The surface this antibody Fv covers on ferrous iron transport protein A, from Acidimicrobiales, spans helix, strands and loops, and mixes nonpolar side chains with charged ones. The structures here are computed, and every verdict on binding is a prediction drawn from a modeled interface, not a measurement.

Target sequence: MPLSDVAVGTTAVVRAVTPTDNRLEVRLEHVGFIPGTTVTVERRAPLGDPTVYVLRGYRLGLRRESARLIEVEVVETATSGPKGAHR

Starting binder: VH: QVQLQQPGAELVKPGASVKVSCKASGYSITDGESYWVKQRPGQGLEWIGRIFAPLGIINYNQKFKGKATLTVDKSSSTAYMQLSSLTSEDSAVYYCAIEYYPSYKQYEYWGQGTSVTVSS VL: DIVMTQSQKFMSTSVGDRVSVTCKASQNVYFDLAWYQQKPGQSPKALIYSATNRQSGVPDRFTGSGSGTDFTLTISNVQSEDLAEYFCQQDYDEVSTFGAGTKLELK

Co-folded model of the target and the binder:
């Protein structure tokens, strides 16, 4: 499923990133969205976009246009995260 | 290919500071993560901190806050770790490592280490 | 901090055997687990990232498995050059941590 459709508080694992003509996927690759990377959906901005994701111990805001390119598999639904989940 | 060059040894006096360099060749230090590891003789590996240059993120192990300061220099493709207020407990080998993600795979390379000796 | 436990400090094996090095995390780190090899007098070499993915140039006899809190590095068809110390590392948390290491001895 696209990362953009994953609910807040859910943890997922990256499976693929969809190529585009404008090379948005290259930026996603560069920041570490690769197969096997764990991603947690931390929060959405008040207007519903962007969404803040946690991966590799850091936070990254992505707009829906970027997040929808990231194909993930959900591994845990909305629960209390590890220590770094609210950093 | 990608290589990380560190000075082999640094001999320093107690209370001084030392700045250990880690020069990346075949790779720009601004394209991924660089991190530092301490290893005392016969001991395991101790993570010091990282810089994730694409996002400008710096994280430290709490044990090394105030001891270690990490920087990168884009123009020379060099990462630096400064250790301050040196004591004999700081005598160790210090490794730099880099991590980056070409073609959706993770690549990781390590320097050969810098032996820091704090003489009493 | 997340504590990484490698319960076996030493393991003995013979050339051609299969050996498994284990690592347990004090909390769920999902798939954010790496394995490293360190030979005497050398820097660590990365073997496995994201629990199961081999680094480029790492022989197929090295296999990572597990997720969550329990992880295994399996070396099939052990070779003499595999005599080394093996470390696990979690990179899930803001502060990364290593296991204490497992020394593989050939005998």
């Amino acid at each position: 499923m696209p990362l953009s459709d994953v609910a807040v508080g859910t943890t997922a694992v990256v499976r693929a990133v969809t190529p585009t003509d404008n090379r948005l996927e290259v930026r996603l690759e560069h920041v570490g969205f690769i197969p096997g990377t764990t991603v947690t959906v931390e929060r959405r901005a008040p207007l519903g976009d962007p969404t803040v994701y946690v991966l590799r111990g850091y936070r990254l805001g992505l707009r829906r246009e970027s997040a929808r390119l990231i194909e993930v598999e959900v591994v845990e639904t909305a629960t209390s995260g590890p220590k770094g989940a609210h950093r | 290919q990608v290589q990380l060059q560190q000075p082999g040894a640094e001999l320093v006096k107690p209370g001084a500071s030392v700045k250990v360099s880690c020069k990346a060749s075949g790779y720009s230090i601004t394209d991924g993560e660089s991190y530092w590891v301490k290893q005392r003789p016969g001991q395991g590996l101790e993570w010091i901190g990282r810089i994730f240059a694409p996002l400008g993120i710096i994280n430290y192990n709490q044990k090394f806050k105030g001891k270690a300061t990490l920087t990168v220099d884009k123009s020379s493709s060099t990462a630096y770790m400064q250790l301050s207020s040196l004591t004999s407990e700081d005598s160790a080998v210090y490794y730099c490592a880099i991590e980056y993600y070409p073609s959706y795979k993770q690549y990781e390379y390590w320097g050969q280490g810098t032996s820091v000796t704090v003489s009493s | 901090d997340i504590v990484m436990t490698q319960s076996q400090k030493f393991m003995s094996t013979s050339v051609g055997d299969r050996v498994s090095v284990t690592c347990k995390a004090s909390q769920n780190v999902y798939f954010d687990l790496a394995w490293y090899q360190q030979k005497p007098g050398q820097s660590p070499k990365a073997l496995i990232y994201s629990a199961t993915n081999r680094q480029s140039g790492v022989p197929d006899r090295f296999t990572g498995s597990g997720s969550g809190t329990d992880f295994t590095l399996t070396i099939s068809n052990v070779q003499s050059e595999d005599l080394a110390e093996y470390f696990c590392q979690q990179d899930y948390d803001e502060v990364s941590t290593f296991g204490a290491g497992t020394k593989l001895e050939l005998k």

Residues are numbered sequentially along each chain, not by an antibody scheme. Each step mutates the template, meaning the best design so far.

Q: Step 1 is heavy Y101N + heavy P102S + light Y30D + light Y92Q. In CDR-H3, heavy Y101 packs against target E29, G32, I34 and R56, while heavy P102 grazes E29. Light Y30 covers target T11, T38, V75 and E76, and light Y92 makes a backbone hydrogen bond with target G57. Which way does predicted affinity move?

A: Sharply downward, and the template stays. No reliable pose emerges. Removing three aromatic rings probably costs too much packing, though no single mutation can be blamed.

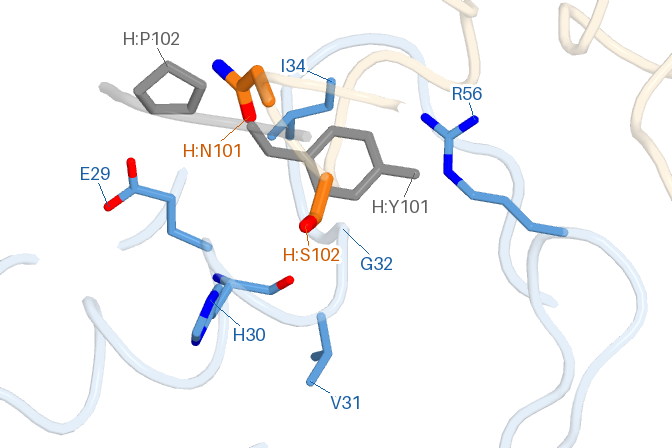
Heavy Y101N + heavy P102S, laid onto the template's pose near target E29, I34 and R56, with old side chains gray, new ones orange and target residues blue. Each close-up shows one of several predicted models, with close polar atoms joined by dashes; the text counts only contacts that most of the models share.

Q: Step 2 is heavy Q106R, in CDR-H3, where the glutamine hydrogen-bonds to target R56. Pick the word for its predicted binding: stronger or weaker?

A: Stronger, and it becomes the template. The arginine loses that bond and only brushes target I34, so the contacts do not explain the gain.

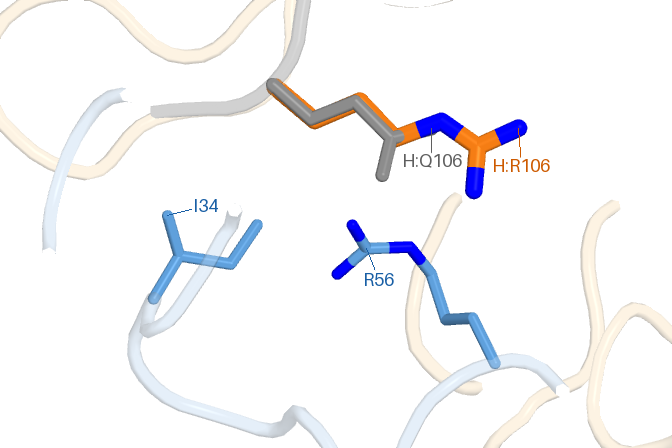
Heavy Q106R with target I34 and R56.

Q: Step 3 is heavy S103T + light N28S. The backbone of heavy S103 hydrogen-bonds to target E29, and light N28 skims target E76. Suppose both are introduced: what happens to modeled binding?

A: It weakens greatly, so the pair is dropped. Neither new residue holds a steady contact. Heavy Y104 shifts toward target P35, losing V17, I34 and its bond to E25, which suggests that the branched threonine may disturb the loop.

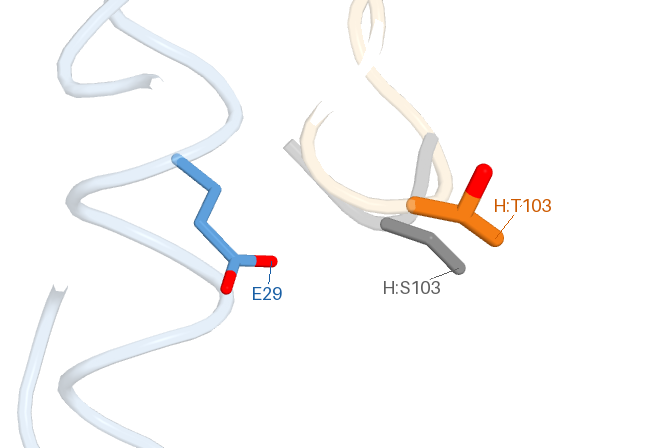
Heavy S103T with target E29.

Q: Step 4 is heavy P54F + light D93S. The CDR-H2 proline lightly touches target H30 and V31, and the CDR-L3 aspartate lightly touches target R56 and G57. How is this variant predicted to bind compared with the template?

A: More tightly, and both mutations carry forward. Heavy F54 and heavy Y101 now pack against target V31, while light S93 stays peripheral. Better burial of the valine is a plausible cause, though neither mutation is tested alone.

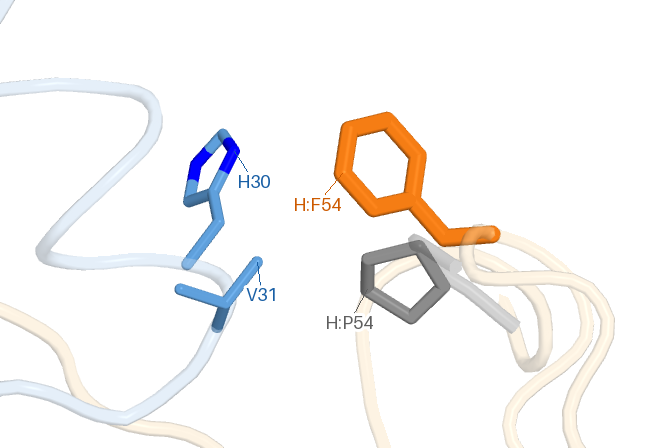
Heavy P54F with target H30 and V31.

Q: Step 5 is heavy Y104R + light F31H + light D32N + light S93N. Heavy Y104 lies against target V17, E29 and I34 and bonds to the E25 backbone. Light F31 rests on target V13, light D32 hydrogen-bonds to target T38, and light S93 grazes target R56 and G57. Is the variant likely to gain or lose affinity?

A: Likely to lose it, so the template stands. Heavy R104 forms a salt bridge with target E29 but leaves V17 and I34. Light H31 and N93 make only glancing contacts, and light N32 keeps the bond to T38's side chain but not its backbone. The salt bridge apparently cannot repay these losses.

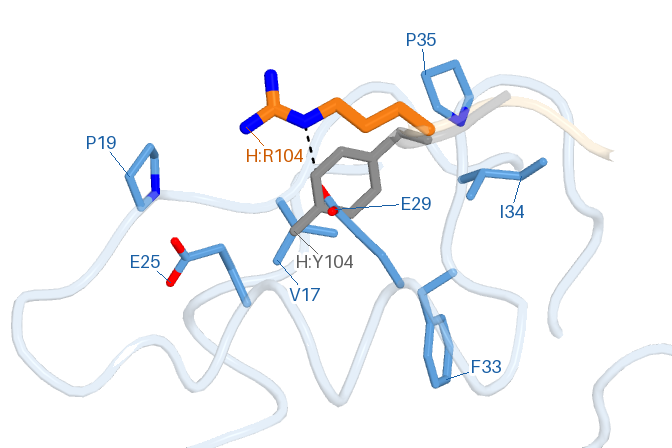
Heavy Y104R with target V17, E25, E29 and I34.

Q: Step 6 is heavy R50K + light Y49R. Heavy R50, in CDR-H2, bonds to the backbone of target R56, and light Y49, a framework residue, packs against target I34. Would the pair help or hurt the modeled interaction?

A: Hurt, and it is discarded. The lysine preserves the backbone bond, but light R49 finds no stable contact, and light N53 loses its bond to target P35. Taking a ring off the nonpolar I34 is the likelier cost.

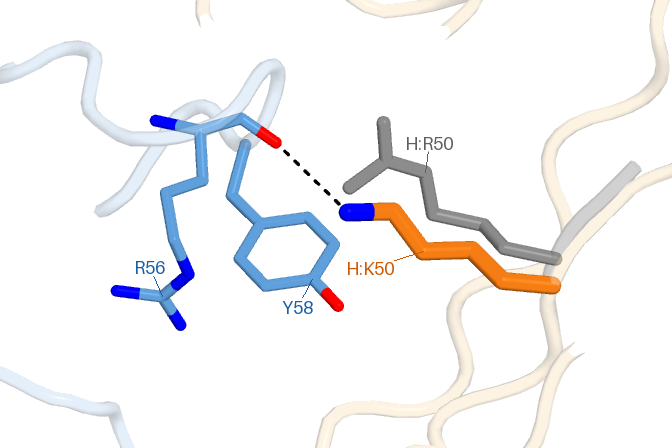
Heavy R50K with target R56 and Y58.

Q: Step 7 is heavy Y101K. The tyrosine currently packs against target V31, G32 and I34 and hydrogen-bonds to R56. In which direction does predicted affinity go?

A: Steeply downward, leaving the template unchanged. The lysine reaches target E29, G32 and I34, but puts a positive charge beside R56, and heavy S103 loses its bond to E29. This site seems to need the ring's bulk and an uncharged partner for R56.

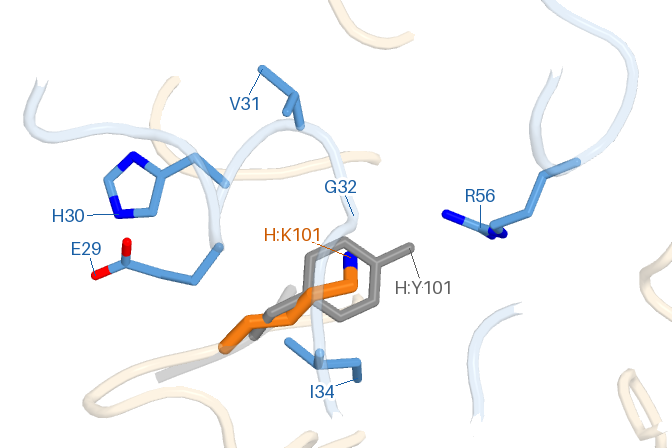
Heavy Y101K with target E29, V31, G32, I34 and R56.

Q: Step 8 is heavy Y104F. The tyrosine contacts target V17, E29 and I34 and hydrogen-bonds to the E25 backbone. Is binding predicted to be stronger or weaker?

A: Stronger, making this the template. The bond goes with the hydroxyl, and the ring packs against target V17, E25, L28 and E29. Together with step 5, this suggests a site that values nonpolar packing over polar bonds.

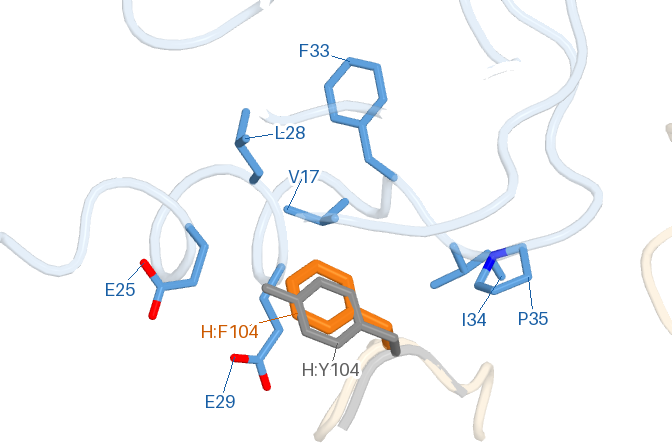
Heavy Y104F with target V17, E25, L28 and E29.

Q: Step 9 is heavy P102R + light N53S. The proline grazes target E29, and the CDR-L2 asparagine bonds to the backbone of target P35. What would these mutations do to modeled binding?

A: It would likely improve, and both are kept. Heavy R102 still only grazes E29, and light S53 has no lasting contact. Elsewhere, heavy E99 gains a salt bridge with target R56 and heavy L55 packs against target L60, while some other contacts lapse. The benefit may be indirect.

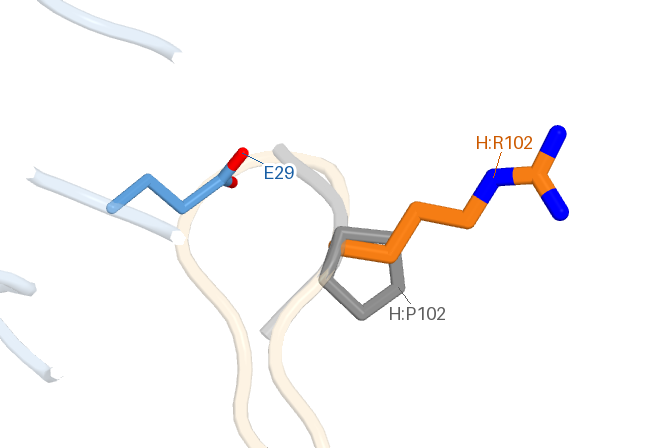
Heavy P102R with target E29.

Q: Step 10 is heavy G32A + heavy E99I + heavy K105Q + light F31R. Heavy G32 has no steady contact, heavy E99 forms a salt bridge with target R56, heavy K105 brushes target I34, and light F31 rests on target V13. How does predicted binding compare with the template's?

A: It is tighter, and all four carry forward. Light R31 still packs against V13, and the other new residues touch little or nothing. Heavy E33 takes over the salt bridge with R56, and heavy D31 meets target H30. That handover may explain why the glutamate is dispensable, but credit cannot be divided.

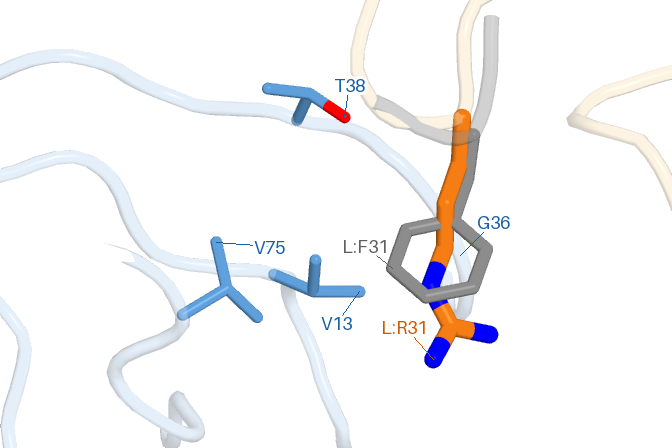
Light F31R with target V13, G36, T38 and V75.

Q: Step 11 is heavy R50E + heavy Y101A. The arginine bonds to the backbone of target R56, close to its like charge. The tyrosine also bonds to R56 and packs against target E29, G32 and I34. Should we expect a gain or a loss of affinity?

A: A loss, so the template holds. Heavy E50 merely skims target Y58, forming no salt bridge with R56, and heavy A101 retains only E29. Losing both hydrogen bonds and the ring's packing probably outweighs any relief from repulsion.

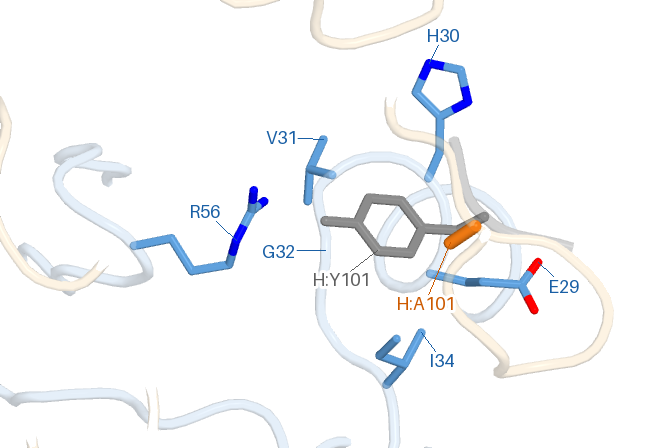
Heavy Y101A with target E29, G32, I34 and R56.

Q: Step 12 is heavy E33P + light Y30T + light D91R + light Y92L. Both acids form salt bridges with target R56. Light Y30 covers target T11, T38 and V75, and light Y92 pairs with the backbone of target G57. Does this set help or hurt predicted binding?

A: It hurts badly and is dropped. The model finds no convincing pose. Removing both acidic partners of R56 while adding a positive charge is a likely cause, although the lost tyrosines may contribute.

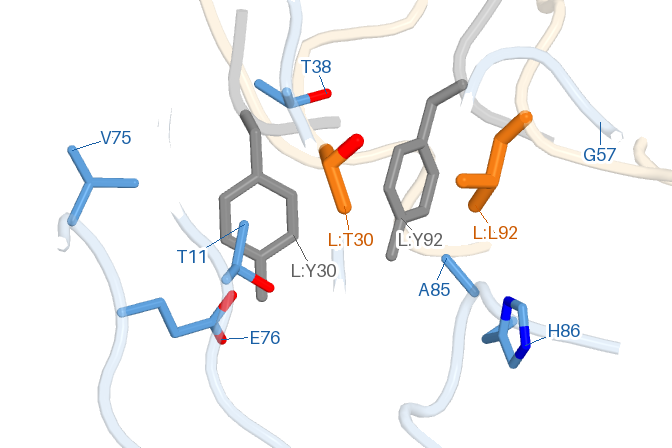
Light Y30T + light Y92L with target T11, T38, G57 and V75.

Q: Step 13 is heavy R106D. The arginine now sits near the like charge of target R56. Which way does computed affinity move?

A: Far downward, with no dependable pose, so the arginine stays. Simple charge pairing suggests the opposite, and the contacts offer no explanation. With step 2, this hints that arginine may support the binder's own loop structure.

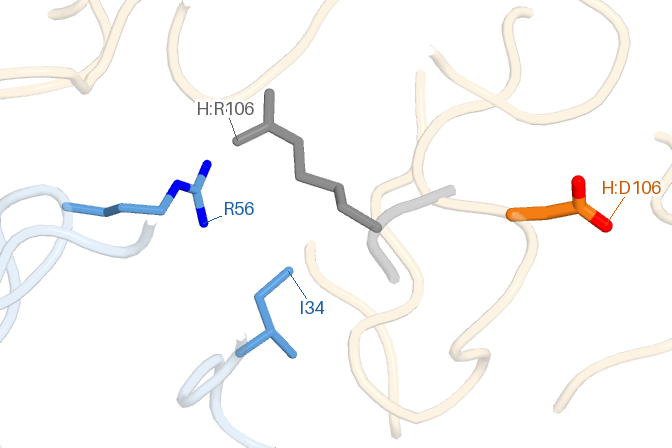
Heavy R106D, laid onto the template's pose near target I34 and R56.

Q: Step 14 is light S93E. The serine makes glancing contact with target R56 and G57. Stronger or weaker, by prediction?

A: Neither; it is about equal, and the template keeps serine. The glutamate stays just as marginal, apparently too poorly placed to pair with R56.

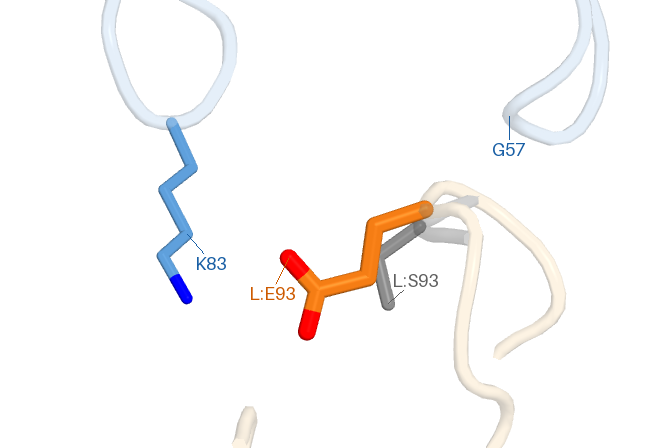
Light S93E with target G57 and K83.

Q: Step 15 is light Y30L + light S50P. The CDR-L1 tyrosine spans target T11, T38 and V75, and the CDR-L2 serine sits against target G36. If both are introduced, what becomes of modeled binding?

A: It weakens greatly, and neither is kept. Leucine reaches only T11, and proline hardly meets G36. Light R31 also loses target V13, and light Y49 loses target I34. The smaller side chain and the rigid proline may both loosen the light chain's fit.

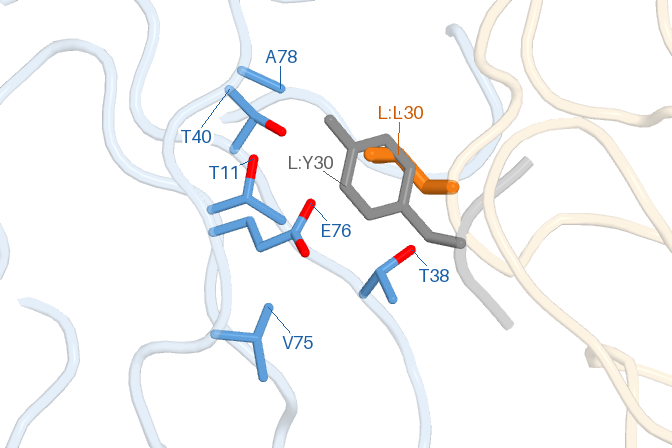
Light Y30L with target T11, T38 and V75.

The best design is the template from step 10, predicted to bind far better than the start. It carries heavy G32A + P54F + E99I + P102R + Y104F + K105Q + Q106R and light F31R + N53S + D93S.

Final sequence: VH: QVQLQQPGAELVKPGASVKVSCKASGYSITDAESYWVKQRPGQGLEWIGRIFAFLGIINYNQKFKGKATLTVDKSSSTAYMQLSSLTSEDSAVYYCAIIYYRSFQRYEYWGQGTSVTVSS VL: DIVMTQSQKFMSTSVGDRVSVTCKASQNVYRDLAWYQQKPGQSPKALIYSATSRQSGVPDRFTGSGSGTDFTLTISNVQSEDLAEYFCQQDYSEVSTFGAGTKLELK

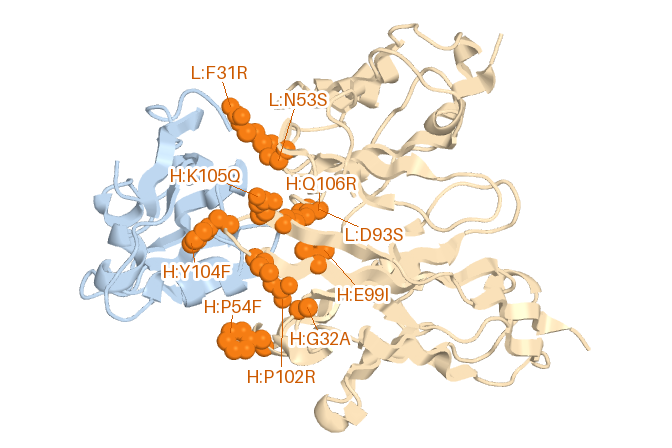
The final complex, with the target pale blue, the binder pale orange and side chains that differ from the start as orange spheres.

Against this target, the predictions favor broad nonpolar packing around a well-partnered R56. Single mutations give the clearest support for tyrosine at heavy 101, against target G32, I34 and R56, phenylalanine at heavy 104, against target V17 and the helix, and arginine at heavy 106, for unclear reasons.

Combined mutations and the final contacts point to acids at heavy 33 and light 91 for target R56, and to nonpolar residues at heavy 54, 55 and 57 over target V31, Y58 and L60. They also favor tyrosines at light 30, over target T11, T38 and V75, and light 49, over target I34, along with serine at heavy 103 beside target E29. Light 93 accepts serine or glutamate about equally.

The predictions discourage shrinking the rings at heavy 101, heavy 104 and light 30 or trading them for charges, stripping R56 of its acidic partners, and adding an acid merely because R56 is nearby.